Client: The target is a bacterial DUF4440 domain-containing protein: MKPAASPEDLHKLFVEALNLGDVDALVALYAFDGFLMARSGPARGIRAIRKALSEYVAMKPTIQLTTRRVVQAGDTALLLADWRFHGTTSDGGNVSTSGTSIEVARRQPDGSWCYLIDLPNGLD

The starting nanobody, numbered sequentially along its chain, is: QVQLQESGGGSVQAGGSLTLSCAASGYTNSTIYTGWFRQAPGKENEGVAAIYSKGGGTTYADSVKGRFTISRDNAKDTVYLRMNSLKPEDTAIYYCASKSYDPSTRKVGWYWGQGTQVTVSS

The predicted pose of the binder on its target:
Amino acid sequence: MKPAASPEDLHKLFVEALNLGDVDALVALYAFDGFLMARSGPARGIRAIRKALSEYVAMKPTIQLTTRRVVQAGDTALLLADWRFHGTTSDGGNVSTSGTSIEVARRQPDGSWCYLIDLPNGLD
Amino acid sequence: QVQLQESGGGSVQAGGSLTLSCAASGYTNSTIYTGWFRQAPGKENEGVAAIYSKGGGTTYADSVKGRFTISRDNAKDTVYLRMNSLKPEDTAIYYCASKSYDPSTRKVGWYWGQGTQVTVSS
């Protein structure tokens, strides 16, 4: 999987990796010191983020995501997106949710972009 | 396949210094970064510092900026974490980890060492 060349690439790569169920590709989109407000609660750092993303992937998900806004200031960017998530719980129940995400992205020393803060449900 | 071995942990009084080493075997051009992570009792595993293979750039968690320095000796395939002005809050198991691309599988993955204990007493 190729690295994000721009902040908006993060949304495209996230959708691709989630729909393929590729946990390592998903985790690779986060800064080593990143934060994800997951459904299960806050996750800081690569191991916690991996655990949270694995729970999403276990639902055999699909996600649709539309980028609403990208505002870049130097090596920092703010991203907003609307998303729809569909999946299946282990007992066969359906999950169908949607929301508006807010992310802060950071340019890494190798020139690629990553999520530093990921709030899938914005301020909620 | 990258294998990582940490060393240099131990006990030190607050204000002291330690240097951790992470020796890599199987290191290749596919390494994206090598970094240090730490696990304190009752806390999440958190990133501390990383050094990138491309360009040699470094990044640090806010809690350690100005106190810790990450560096690399490419001839020895070893990454170092020099920890100065240690605080009791730095007490943790410190893990070395490498984010690497495996060309045979075309996937990114993380390779982790077994950890080394750092204990900082008041």

Consultant: Every structure and every effect on binding here is a computational judgment from a predicted interface, not a measurement.

Client: What does W110D in CDR3 do?

Consultant: This variant is expected to be a much weaker binder. W110 lies against the target's helical residues V27, A28 and I46, and with aspartate there, no reliable binding mode emerges. A small, charged side chain is probably a poor cover for that hydrophobic patch.

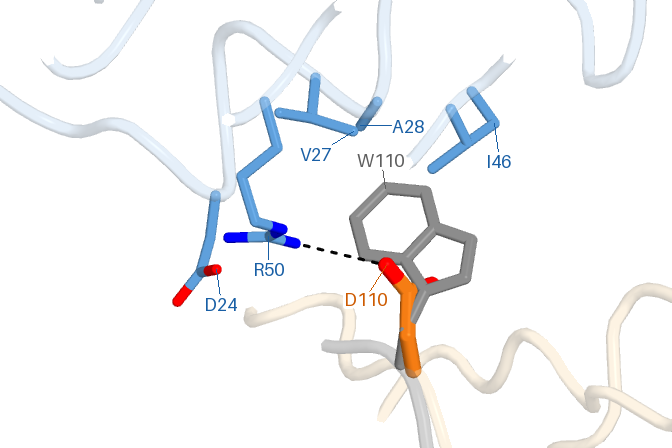
W110D is shown near target D24, V27, A28, I46 and R50, with the old side chain gray, the new one orange and target residues blue. In every panel, a dashed line is a polar contact in that particular model; the discussion ignores those that don't recur across predictions.

Client: And Y33K, in CDR1?

Consultant: Again, a much weaker binder is expected. Y33 only grazes the target's F32 and I46, yet the lysine variant cannot be placed with confidence. Such light contact hardly explains the loss, though the ring may help shape the binding face.

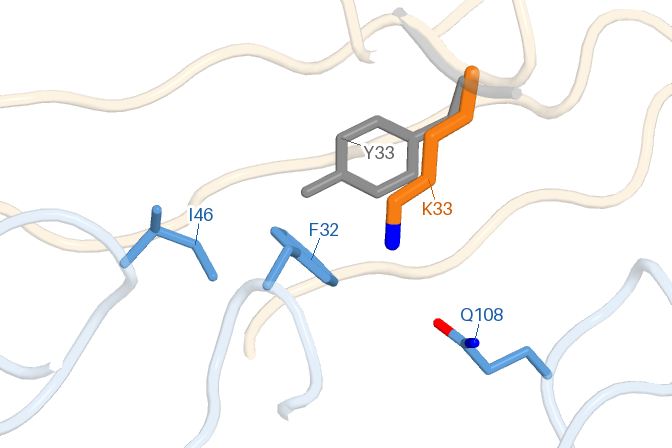
Y33K is overlaid on the parent's pose beside target F32, I46 and Q108.

Client: What about G57L in CDR2?

Consultant: The prediction is a far weaker binder. G57 just brushes P109 in a target loop, and leucine leaves the docking uncertain. There may be no room for a side chain, or CDR2 may need glycine's backbone freedom.

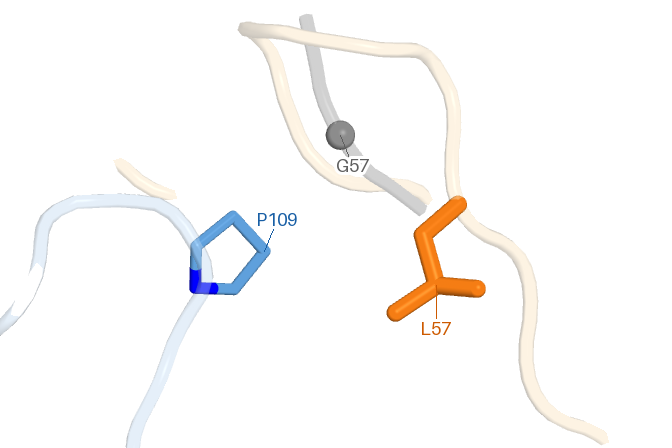
G57L is shown beside target P109.

Client: How does Y52R/T59L, both in CDR2, fare?

Consultant: It is expected to be a much weaker binder. In the parent sequence, Y52 hydrogen-bonds to the target's Q108 and rests against Q108, P109 and D110, while T59 meets the target's F32. The variant finds no dependable pose. Losing the ring or crowding F32 could each be responsible.

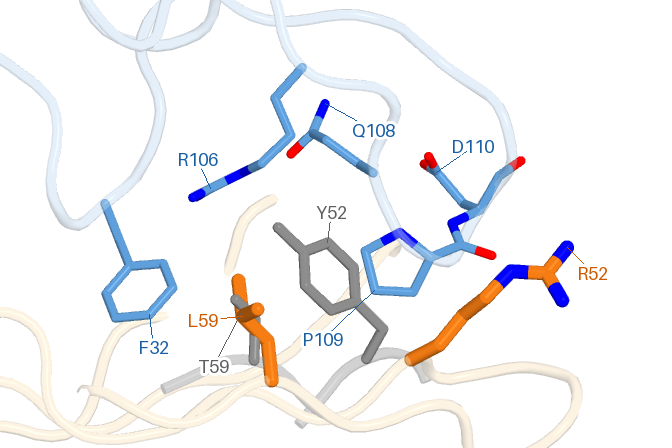
Y52R/T59L is shown with target F32, R106, Q108, P109 and D110.

Client: What happens with T34I/Y52W?

Consultant: This one is expected to be a stronger binder, and it becomes the parent sequence. W52 gives up the hydrogen bond to the target's Q108 but still covers Q108, P109 and D110, where a broader ring may fit well. Position 34, in CDR1, has no lasting target contact before or after, so any effect there is probably indirect. Neither change can be credited alone.

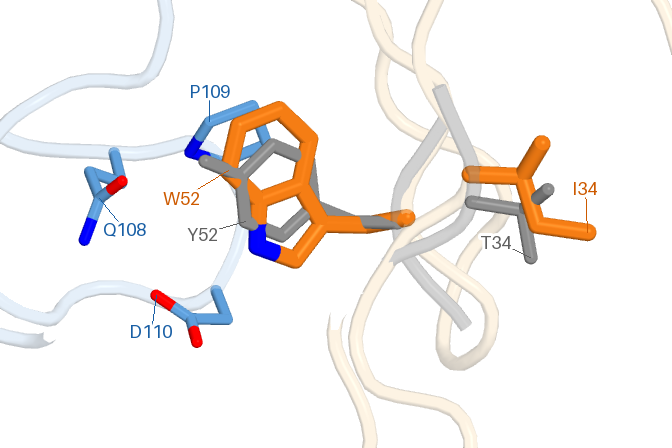
T34I/Y52W is shown with target Q108, P109 and D110.

Client: What does W110D do in this background?

Consultant: Here too, the expectation is a much weaker binder. The aspartate forms a salt bridge with the target's R50, but tryptophan's contacts with V27, A28 and I46 vanish, and the binder's V108 leaves the target's A28. An ion pair apparently cannot replace that buried nonpolar surface.

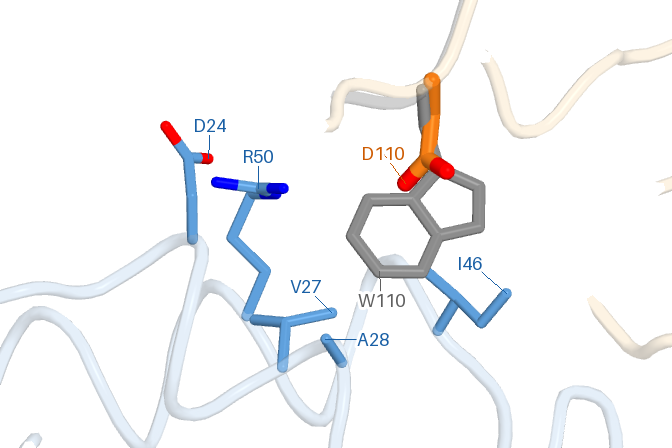
W110D is shown among target D24, V27, A28, I46 and R50.

Client: And I32V in CDR1?

Consultant: It is expected to bind about as well as the parent sequence, which stays. I32 has no persistent target contact, whereas valine skims the target's D110, and the binder's Y101 picks up the target's M1. These additions seem too marginal to matter.

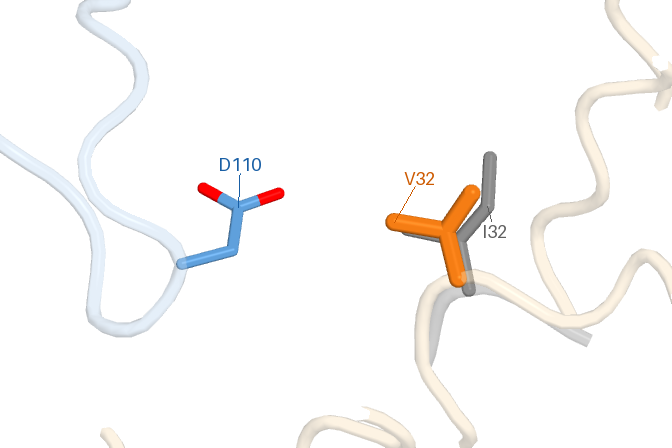
I32V is shown near target D110.

Client: What about reversing a CDR3 charge with R106E?

Consultant: Predicted binding is essentially unchanged, so the change is not kept. Arginine and glutamate both make only glancing contact with the target's M1, suggesting that charge matters little here.

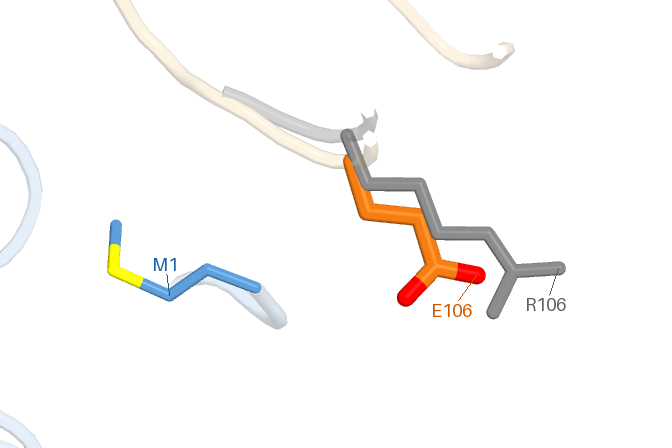
R106E is shown beside target M1.

Client: How does Y33D fare?

Consultant: A far weaker binder is expected. Y33 lightly touches the target's F32, and aspartate leaves no convincing pose. Since both charges do badly here, the position may need its ring, or may not tolerate charge near a hydrophobic surface.

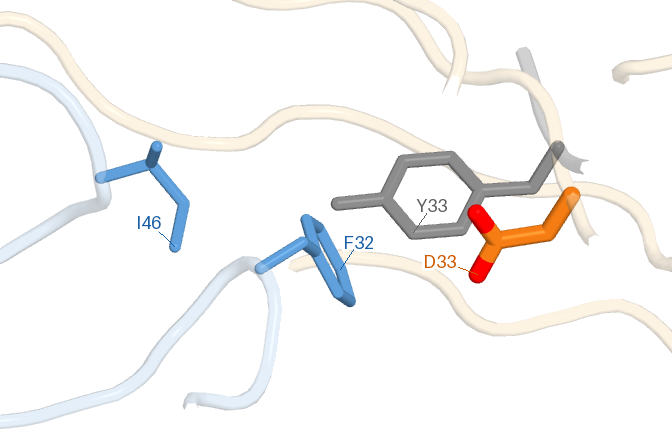
Y33D is shown near target F32 and I46.

Client: What about V108I/W110R in CDR3?

Consultant: The pair is expected to make a much weaker binder. V108 sits against the target's A28 and W110 against V27, A28 and I46, but the variant has no well-defined placement. Given W110D, losing tryptophan is the likelier cause, although isoleucine's part is not isolated.

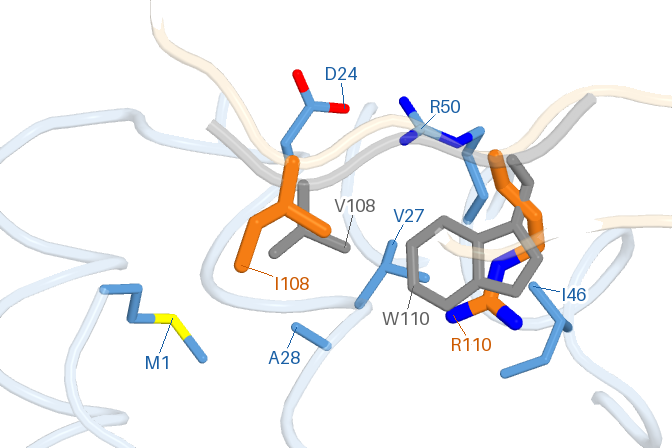
V108I/W110R is shown with target M1, D24, V27, A28, I46 and R50.

Client: And V108W?

Consultant: This variant is expected to be a stronger binder and takes over as the parent sequence. Valine reaches only the target's A28. Tryptophan spreads across P3, D24, A25 and A28 and hydrogen-bonds to the backbone of M1, while the binder's Y101 settles against the target's M1, K2 and P3. The large ring appears to bridge the helix and the N-terminal segment.

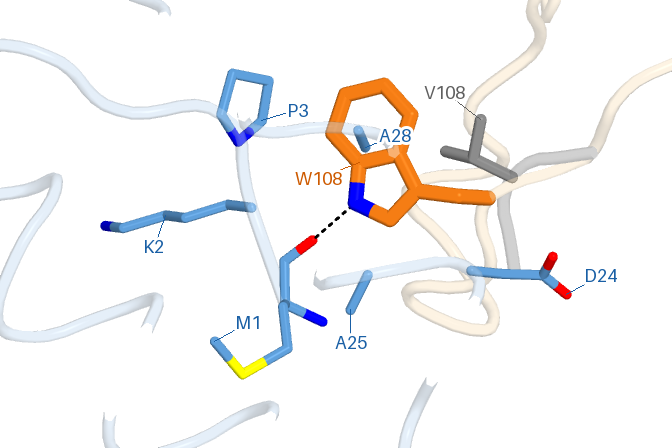
V108W is shown with target M1, K2, P3, D24, A25 and A28.

Client: What does A50G/Y101D do?

Consultant: It is expected to be a far weaker binder, with no trustworthy pose. In the parent sequence, A50 in CDR2 grazes the target's F32, and Y101 in CDR3 lies along M1, K2 and P3. Aspartate removes that aromatic surface and glycine may loosen CDR2, so either could contribute.

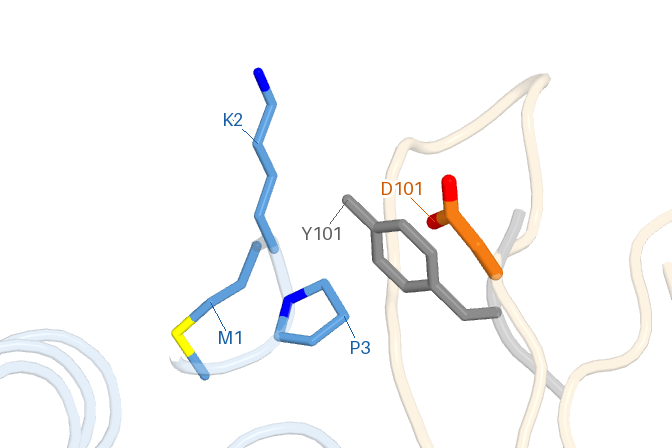
Y101D is shown beside target M1, K2 and P3.

Client: And R106L?

Consultant: Expect a binder of similar strength, so the parent sequence stands. Position 106 now hydrogen-bonds to the target's M1, backbone to backbone, and leucine preserves that bond just as arginine does.

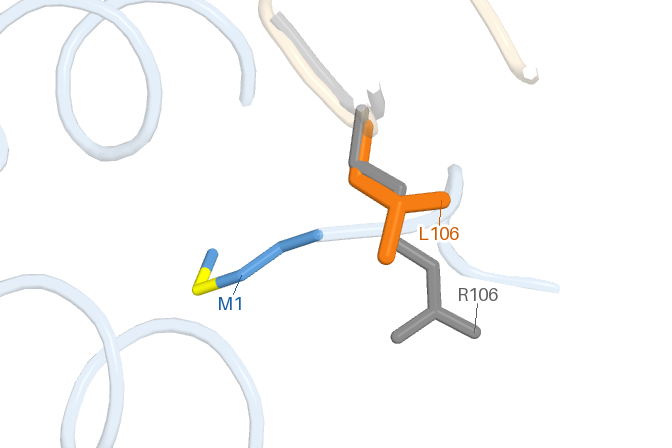
R106L is shown next to target M1.

Client: How about Y33L/Y101L?

Consultant: The variant is expected to be a much weaker binder. Y33's faint contact with the target's F32 and Y101's contacts with M1, K2 and P3 disappear, as neither leucine stays on the target. The binder's R106 also loses its bond to M1, and W108 slips off the target's P3 and D24. Hydrophobicity alone seems insufficient at one or both positions.

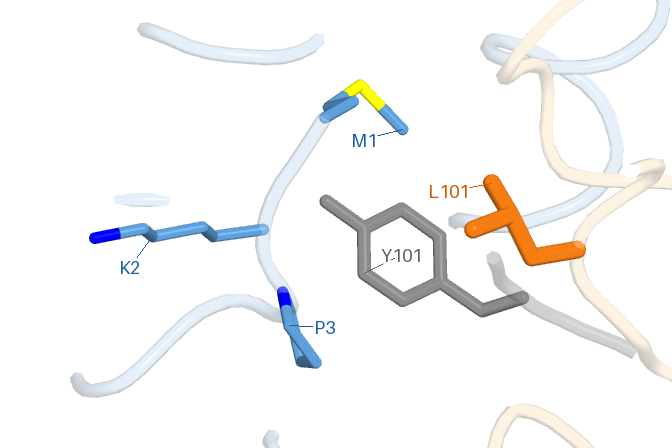
Y101L is shown with target M1, K2 and P3.

Client: What happens with K99R/Y101F in CDR3?

Consultant: Conservative as they look, together they are expected to give a much weaker binder. R99 still touches the target's A28, but the hydrogen bond that lysine makes to A28's backbone moves to D24's. F101 keeps the target's M1 and K2 but loses P3. The binder's F37 also parts from the target's I46, and W110 from V27. That suggests a shift in seating, which cannot be pinned on either change.

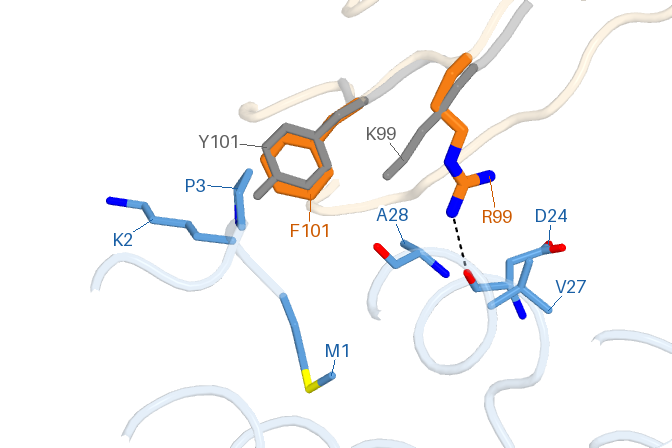
K99R/Y101F is shown with target M1, K2, P3, D24, V27 and A28.

Client: And W108K?

Consultant: A much weaker binder is expected, and its position on the target is unresolved. Tryptophan's hydrogen bond to the target's M1 and its coverage of P3, D24, A25 and A28 give way to no dependable contact. Even with D24 nearby, a flexible, charged chain seems ill suited to this largely nonpolar spot.

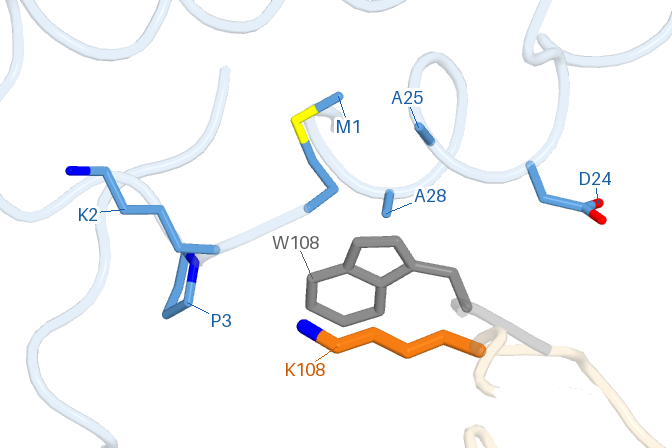
W108K is shown among target M1, K2, P3, D24, A25 and A28.

Client: What about R106K?

Consultant: It is expected to be neither a stronger nor a weaker binder, and it is not carried forward. The backbone hydrogen bond to the target's M1 persists, consistent with the side chain mattering little.

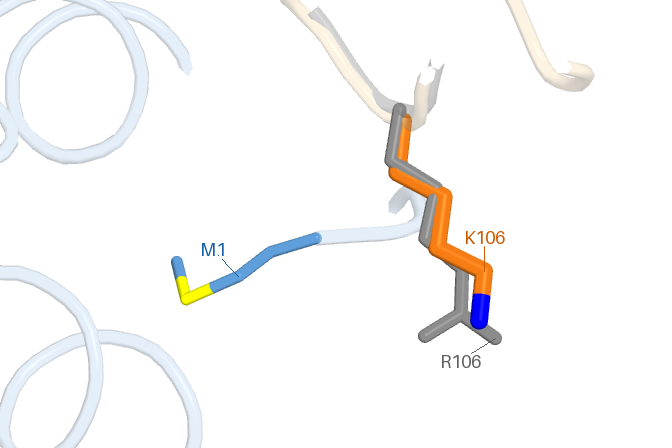
R106K is shown beside target M1.

Client: How does T59A fare?

Consultant: It is expected to be a stronger binder and becomes the parent sequence. Both threonine and alanine rest against the target's F32, so the contacts do not explain the gain. Removing a branched, polar side chain may let CDR2 sit more comfortably against the ring.

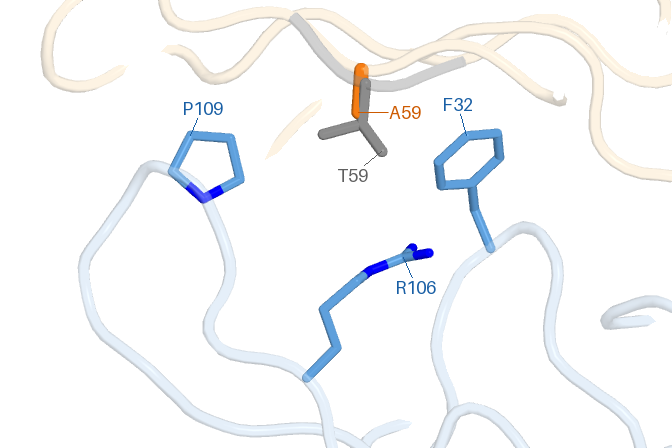
T59A is shown with target F32, R106 and P109.

Client: Which design comes out best overall?

Consultant: The one carrying T34I/Y52W/T59A/V108W, which has a confidently modelled interface and is expected to be a much stronger binder than the start: QVQLQESGGGSVQAGGSLTLSCAASGYTNSTIYIGWFRQAPGKENEGVAAIWSKGGGTAYADSVKGRFTISRDNAKDTVYLRMNSLKPEDTAIYYCASKSYDPSTRKWGWYWGQGTQVTVSS

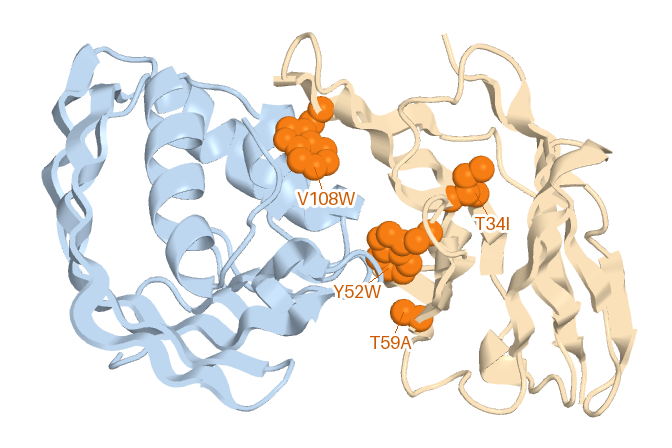
The whole final complex is shown with the target pale blue, the binder pale orange and side chains that differ from the start as orange spheres.

Client: So what does this target want from a binder?

Consultant: The predictions favor large aromatic side chains in CDR3: W110 on the target's V27 and I46, W108 between its N-terminus and the helix bearing A28, and Y101 along M1, K2 and P3. K99 adds a hydrogen bond to the target's A28 backbone, though changes at 99 and 101 appear only in pairs.

In CDR2, they favor W52, alongside I34 in CDR1, to cover the target's Q108 to D110, a small alanine at 59 against the target's F32, and glycine at 57. The binder's A50 also meets F32. In the framework, F37 contacts the target's F32 and I46, E44 bonds to its R44 backbone, and N45 and W112 lie against its R47, but no variant probes these framework positions.

The binder's position 106 tolerates varied side chains, and 32 accepts valine. The predictions argue against charge at binder positions 33, 108 and 110, against bulk at 57, and against trading an aromatic ring's hydrophobic contact for a salt bridge.